# Side-chain replacements in a minibinder against a Francisella Fic protein

The target is a Fic family protein from Francisella orientalis.

Target sequence: MLEIRNAIKVYDTFNTLNYKSEEDFIKTHLLLMTGLVDEIGCYRSGSVDVMFGSDVIHVAPLSKKLPHLMSDLFNWISNIDEHPLISSCIFHYEFEFIHPFADGNGRMGRLWQSLILS

Starting binder: QKLSRAEKEKLFKKYLKKINKKEEKKDDDDDDKRLRFHYSDKRLEHLTKYMADFFKEQGLTNEDDIEKAFKKQ

This is the structural model for those sequences.
Amino acid sequence: MLEIRNAIKVYDTFNTLNYKSEEDFIKTHLLLMTGLVDEIGCYRSGSVDVMFGSDVIHVAPLSKKLPHLMSDLFNWISNIDEHPLISSCIFHYEFEFIHPFADGNGRMGRLWQSLILS
Amino acid sequence: QKLSRAEKEKLFKKYLKKINKKEEKKDDDDDDKRLRFHYSDKRLEHLTKYMADFFKEQGLTNEDDIEKAFKKQ
Repeated sequence: MLEIRNAIKVYDTFNTLNYKSEEDFIKTHLLLMTGLVDEIGCYRSGSVDVMFGSDVIHVAPLSKKLPHLMSDLFNWISNIDEHPLISSCIFHYEFEFIHPFADGNGRMGRLWQSLILS
Repeated sequence: QKLSRAEKEKLFKKYLKKINKKEEKKDDDDDDKRLRFHYSDKRLEHLTKYMADFFKEQGLTNEDDIEKAFKKQ
């Protein structure tokens, strides 16, 4: 039940989170994944494969690129002039493509999409 | 005016192509994969389907709701 306890903790802080804040994003990953995996509250140091539908895309960025890619993504969401329904979908899609965490990307993507819409 | 799944996807693809054009890269110093906001046809199709499913989940299935999300008029 640790997954549920972590989710409840994140939910209790939901109203204090700023969807434009990469710092809040990383801290939320820490809270969500604490006790479940080792590499938490930080971007992955290793490689991953990313799939879209039936295709395997071997273009998950190198870990050394992650600081720039994620900073650019958060700058984009902070400045985009599109409806939140549109911008949140694009953010979620781009996040899943970058795949910056070793684990928990699915949960983080869904959580942050909900936060952008809130 | 309810739209079929195919009609919704065509509409999403049309508007996403417009956004894709607006987000044409302005900086070209990044030599990594440059498909962020400049989607290939395959990635655009994936995003279109994802967005259609999400709008359905939100109860936004008619043409007016979709157009309002994309238009600024």

Nothing here is measured experimentally: all structures and binding effects are computational predictions.

## Helix 2 and its surroundings

Round 1 makes E23M/R43L/F70Y in the starting binder, and predicted recognition of the target is much poorer. No reliable complex emerges. Beforehand, E23 only grazes the target, F70 rests against target I86, and R43 forms a salt bridge with target E94 while lying along F97. Leucine cannot supply that positive charge, a plausible cost, though the three replacements cannot be separated.

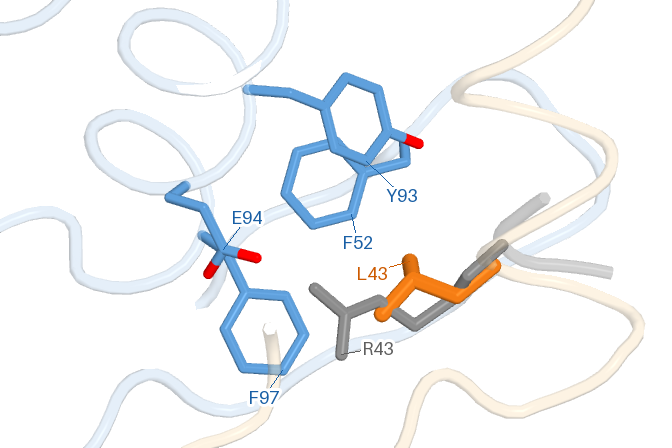
R43L beside target F52, Y93, E94 and F97, with the old side chain gray, the new one orange and target residues blue. The close-ups each come from a single predicted structure, whose polar contacts are dashed; the description keeps to bonds found in a majority of the models.

Round 2 tries F54Q, which looks like a worse binder than the starting design in the predictions. On helix 2, phenylalanine covers target C89, Q113 and L117. Glutamine keeps C89 and hydrogen-bonds to Q113, but leaves L117, and the binder's Y50 loses its own bond to Q113. A polar amide seems a poor exchange for a ring on this largely nonpolar patch.

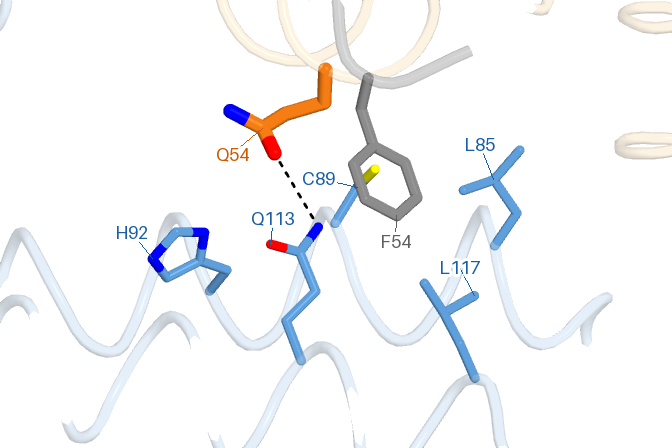
F54Q with target L85, C89, H92, Q113 and L117.

In round 3, where F37I is made, predicted affinity is preserved. In the loop before helix 2, F37 lies against target W76, I90 and E94, and isoleucine keeps all but I90. A smaller hydrophobic side chain apparently suffices in this setting, but brings no advantage and is not kept.

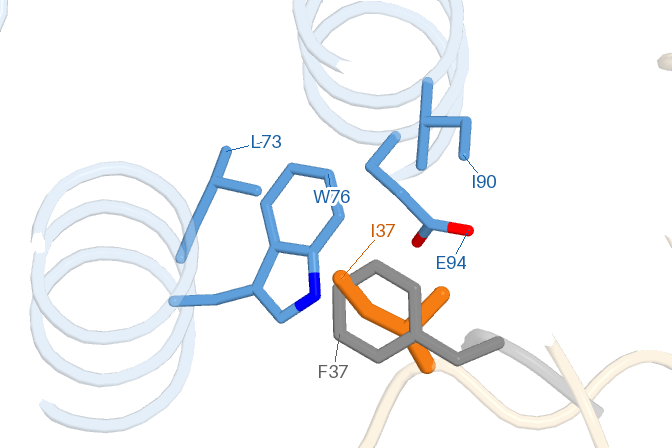
F37I with target L73, W76, I90 and E94.

In the K42S/L47Q/Y50D variant of round 4, predicted recognition is much poorer, and the binder finds no dependable placement. K42 has no lasting contact to lose. L47, however, sits against target Y93, while Y50 covers target C89 and H92 and hydrogen-bonds to H92 and Q113. Putting an amide and a short acid here probably spoils the nonpolar face of helix 2, although neither is tested alone.

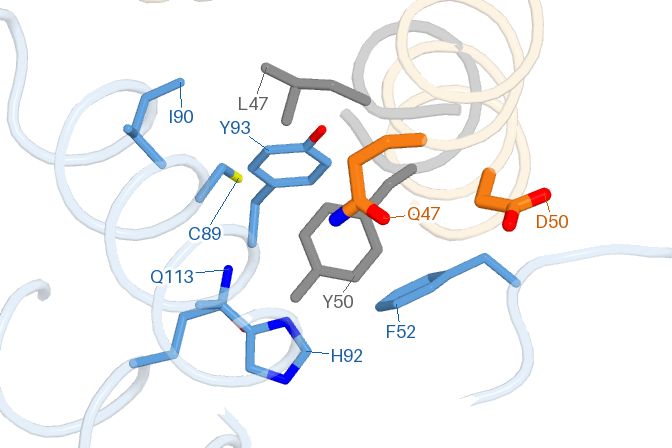
L47Q and Y50D among target F52, C89, I90, H92, Y93 and Q113.

Round 5 tries D30G, which is predicted to bind neither better nor worse than the starting design. This loop aspartate only brushes target K65. Glycine gives up that touch, and the binder's F37 picks up target L73. The acid seems to contribute little, and the starting design remains the best so far.

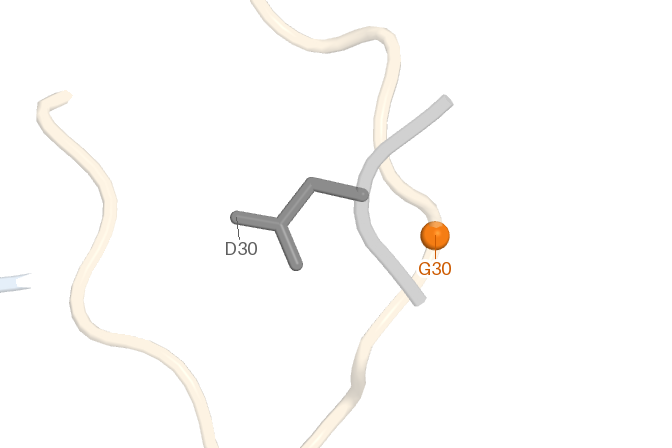
D30G, with the old binder overlaid on the new pose and no target residue near enough to show.

Where L35D/F54L/K68E is made, in round 6, predicted affinity falls steeply and the complex can no longer be modelled with confidence. L35 and K68 originally skim target E94 and H83, respectively. An aspartate near E94 could be repelled, and leucine offers less surface than F54 for target C89, Q113 and L117. Either could contribute to the combined loss.

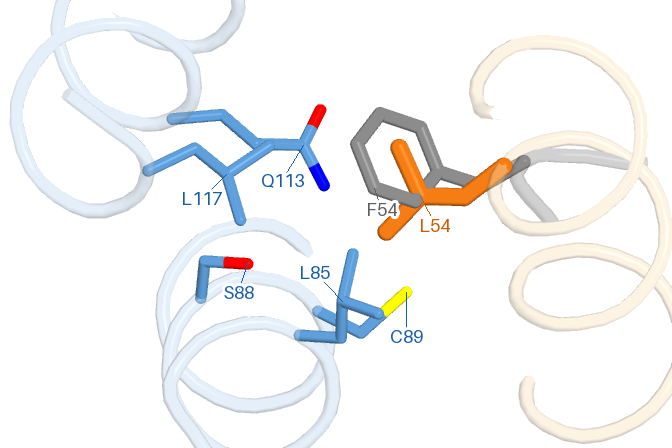
F54L with target L85, S88, C89, Q113 and L117.

## The flanking helices and the long loop

In round 7's H38V/D64S/F70I variant, predicted recognition is better. Positions 38 and 64 stay clear of the target, and isoleucine at 70, on helix 3, meets target I86 as phenylalanine did. The gains appear on helix 1: the binder's Y15 hydrogen-bonds to target E82 and touches I86, and its L16 reaches target I90. That helix may settle more favorably, but no single replacement can be credited. All three are carried forward.

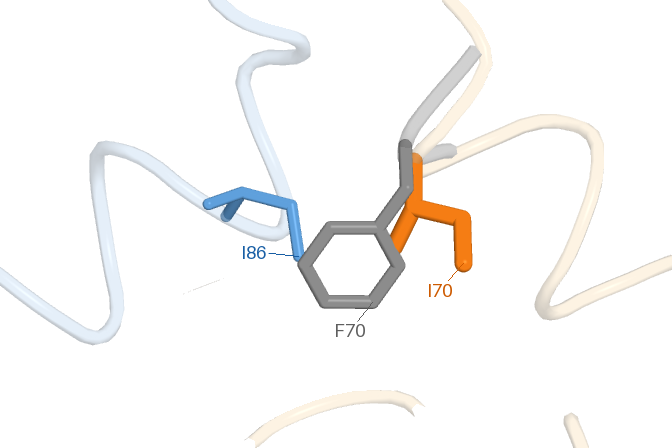
F70I beside target I86.

Round 8 adds K8A, which looks like a better predicted binder than the best design so far. Neither lysine nor alanine at this helix 1 position holds on to the target. The pose shifts, and binder L16 and L35 lose target I90 and D72, respectively. Alanine suits a helix, but the contacts do not explain the gain. K8A is kept.

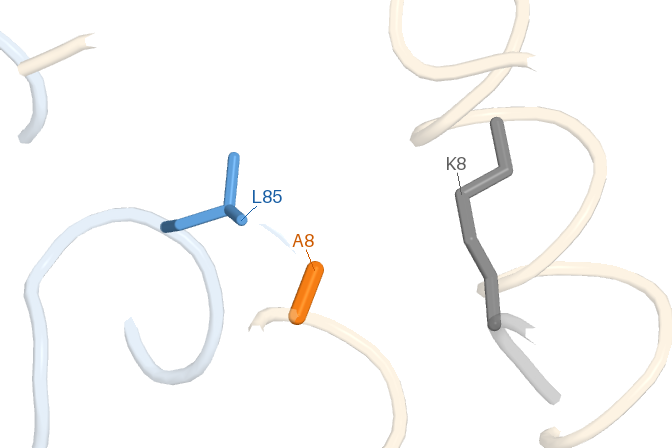
K8A near target L85, with the old binder overlaid on the new pose.

Where L35P is made, in round 9, predicted affinity slips. The backbone of L35 hydrogen-bonds to target W76, whereas proline only grazes target D72 and W76. Proline restricts backbone angles, so it may hold the loop in a less suitable shape. Leucine stays.

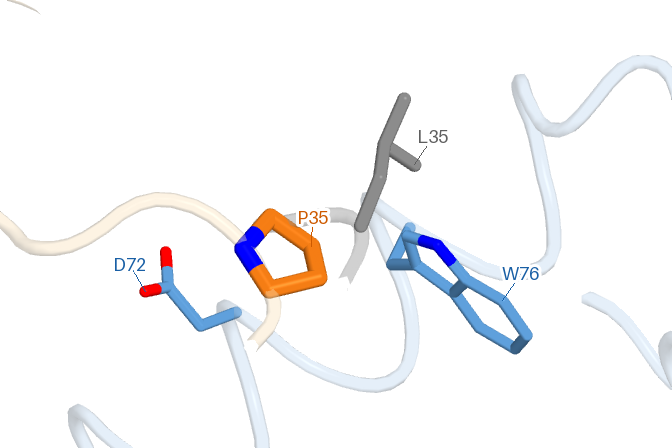
L35P beside target D72 and W76, with the old binder overlaid on the new pose.

Round 10 makes I70F, restoring the starting residue, and predicted recognition is better. By now I70 has drifted out of contact, and the longer phenylalanine reaches target I86 again, while binder Y15 and F55 lose touch with it. The ring probably covers this hydrophobic spot better. The result also suggests that round 7 gained for reasons other than F70I, although K8A has since changed the setting. This variant becomes the best design so far.

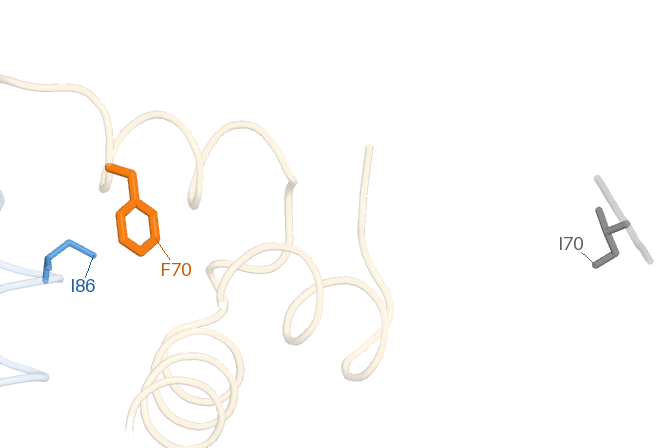
I70F beside target I86, with the old binder overlaid on the new pose.

## The loop along the target's W76 and E82

Round 11 repeats L35P on this new background, and it looks like a worse predicted binder than the best design so far. L35 now only skims target W76 and I90, and proline makes no lasting contact. Binder F37 gains target L73 and W76, but binder R34 loses its salt bridge to target E82 and binder R36 leaves L73. With no backbone hydrogen bond at stake at position 35 this time, altered loop shape is the explanation that best fits both proline rounds.

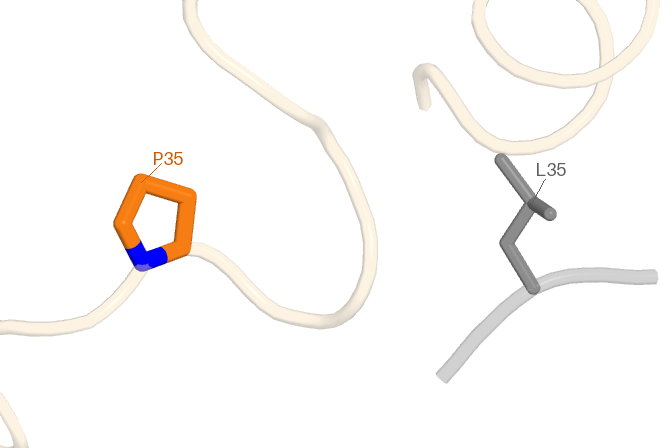
L35P, with the old binder overlaid on the new pose and no target residue within drawing range.

Where R34Y/A69Y/Q73V is made, in round 12, predicted affinity drops sharply. Tyrosine at 34 exchanges the salt bridge with target E82 for a hydrogen bond to N79, and binder R36 lets go of target W76 and E94. On helix 3, Y69 adds target H83 to alanine's contacts with L85 and I86, while position 73 loses a faint touch on H83. The lost charge pair and crowding at 69 are both plausible costs.

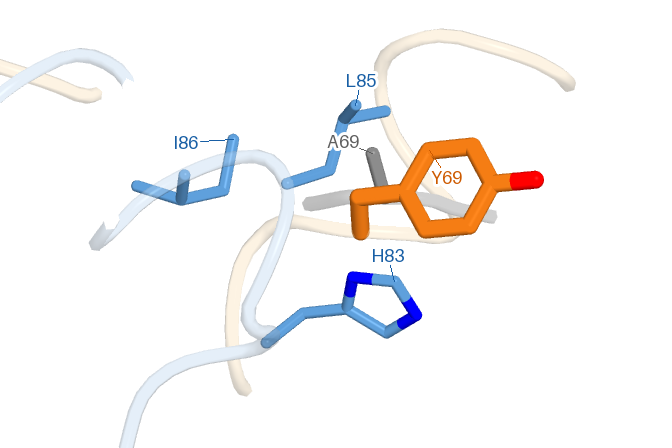
A69Y with target H83, L85 and I86.

In round 13's R34H/L47A/K68Y variant, predicted recognition is much poorer, with no trustworthy bound arrangement. Histidine is shorter than R34 and mostly uncharged, so it is unlikely to pair as well with target E82. Alanine removes most of the side chain that L47 sets against target I90 and Y93. K68 only brushes target H83, making the other two replacements the likelier causes.

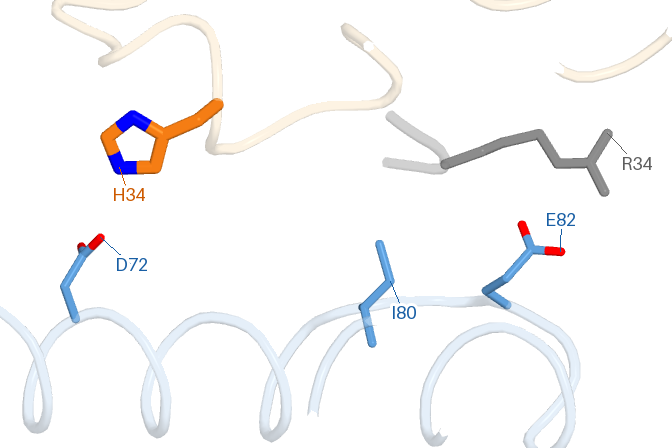
R34H near target D72, I80 and E82, with the variant overlaid on the earlier design's pose.

Round 14 tries R34Y/L35Y/M51L, which is predicted to be a much worse binder than the best design so far. Y34 leaves target E82 for N75 and N79, Y35 moves onto target D72, and binder R36 loses target L73, W76 and E94. On helix 2, M51 spans target I86, C89 and I90, but leucine reaches only C89. Binder K22 takes over the salt bridge to E82, apparently without making up for the rearranged loop and reduced hydrophobic cover.

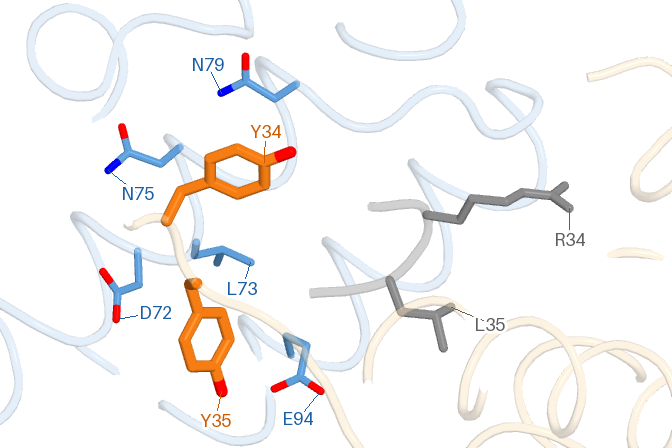
R34Y and L35Y with target D72, L73, N75, N79 and E94, the old binder overlaid on the new pose.

Where F37I is made again, in round 15, predicted affinity slips. Isoleucine retains phenylalanine's contact with target E94 and even adds W76. However, binder R34 cedes target E82 to binder K22, and binder R36 leaves target L73. Since this replacement is neutral in round 3, its cost probably depends on how the surrounding loop is arranged.

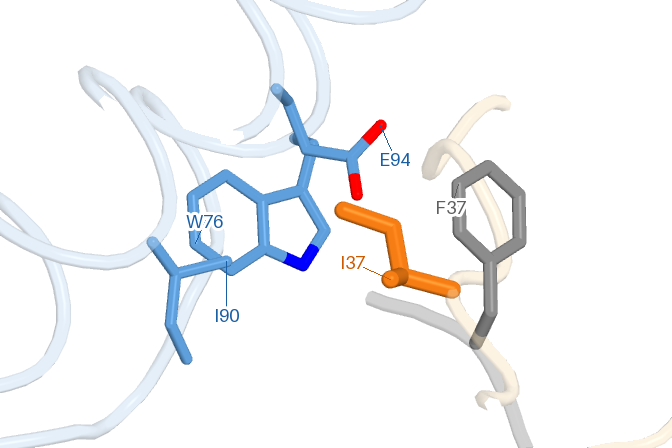
F37I with target W76, I90 and E94.

## Helix 2 against the target's Y93 and C89

In round 16's R43Y variant, predicted recognition is poorer. Arginine hydrogen-bonds to target Y93, lies along F97 and forms a salt bridge with E94. Tyrosine keeps contact with both rings and has a backbone hydrogen bond to Y93, but cannot pair with the acid. The pose shifts, and binder R34 again loses target E82. Like the uncharged leucine of round 1, this points to a need for positive charge at 43.

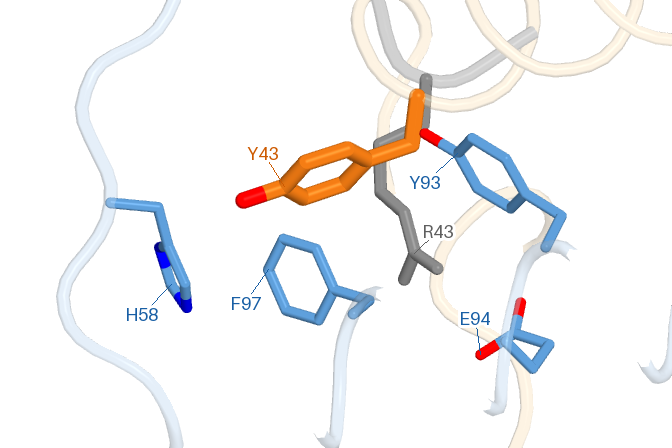
R43Y with target H58, Y93, E94 and F97.

Round 17 tries Y50H, which looks in the predictions like a much worse binder than the best design so far. Histidine touches target H92 and Y93, but gives up tyrosine's cover of C89 and its hydrogen bonds to H92 and Q113. Neighboring binder M51 also loses target I90. The smaller ring probably cannot both fill the site and reach those polar partners, a limit that would apply to round 4's aspartate too.

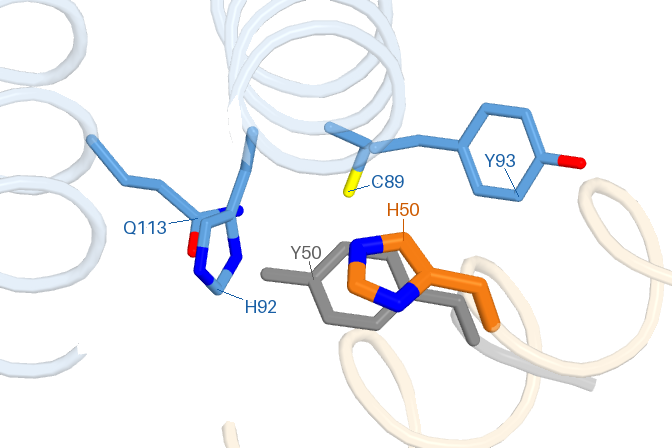
Y50H with target C89, H92, Y93 and Q113.

Where K33I/F54Y/A69Q is made, in round 18, predicted affinity falls a long way. Y54 keeps target C89 and Q113, gains L85 and hydrogen-bonds to S88, but leaves L117. Q69 loses alanine's contacts with target L85 and I86, and position 33 no longer brushes target I80. The pose shifts, and binder R34 parts from target E82. Added polarity at 54 and 69 may suit these hydrophobic patches poorly, though the individual effects are unresolved.

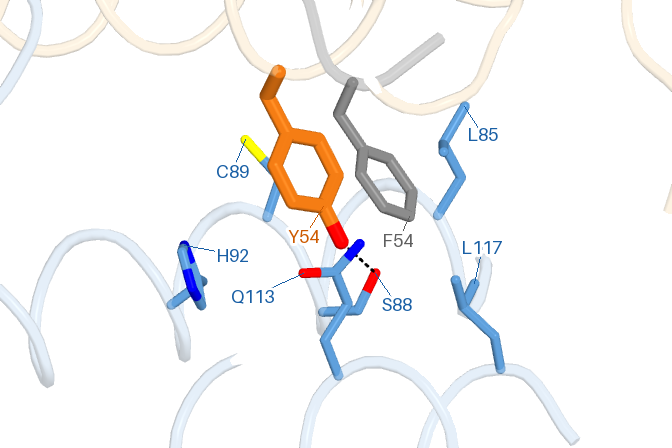
F54Y with target L85, S88, C89, H92, Q113 and L117.

## What the target favors

The best design overall comes from round 10 and differs from the start by K8A/H38V/D64S. Its interface is modelled confidently, and it is predicted to bind far better than the starting design, although none of these three positions makes steady contact with the target.

Final binder: QKLSRAEAEKLFKKYLKKINKKEEKKDDDDDDKRLRFVYSDKRLEHLTKYMADFFKEQGLTNESDIEKAFKKQ

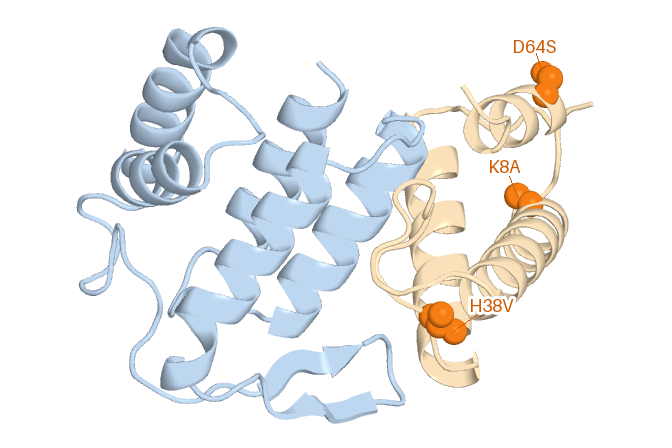
The final complex, with the target pale blue, the binder pale orange and the side chains that differ from the start as orange spheres.

The predictions favor a binder whose helix 2 lays large hydrophobic side chains along the target's I86, C89, I90, Y93 and L117. The clearest preferences are tyrosine at 50, with hydrogen bonds to target H92 and Q113, phenylalanine at 54, reaching target L117, and arginine at 43, pairing with target E94. Binder L47 and M51 fill out this face, though they are changed only in combinations.

Around target L85 and I86, the predictions favor phenylalanine at 70 and, less certainly, a small alanine at 69, alongside binder F55 and L60. In the loop, the best model has R34 paired with target E82, R36 lying across target L73, W76 and E94, F37 against E94 and Y39 hydrogen-bonded to it.

The predictions argue against proline at 35, removing the charge at 43, and smaller or more polar side chains at 50 and 54. Replacing F37 with isoleucine is neutral at best, and every combination that removes R34 fares much worse. New contacts seldom appear to repay the loss of these established ones.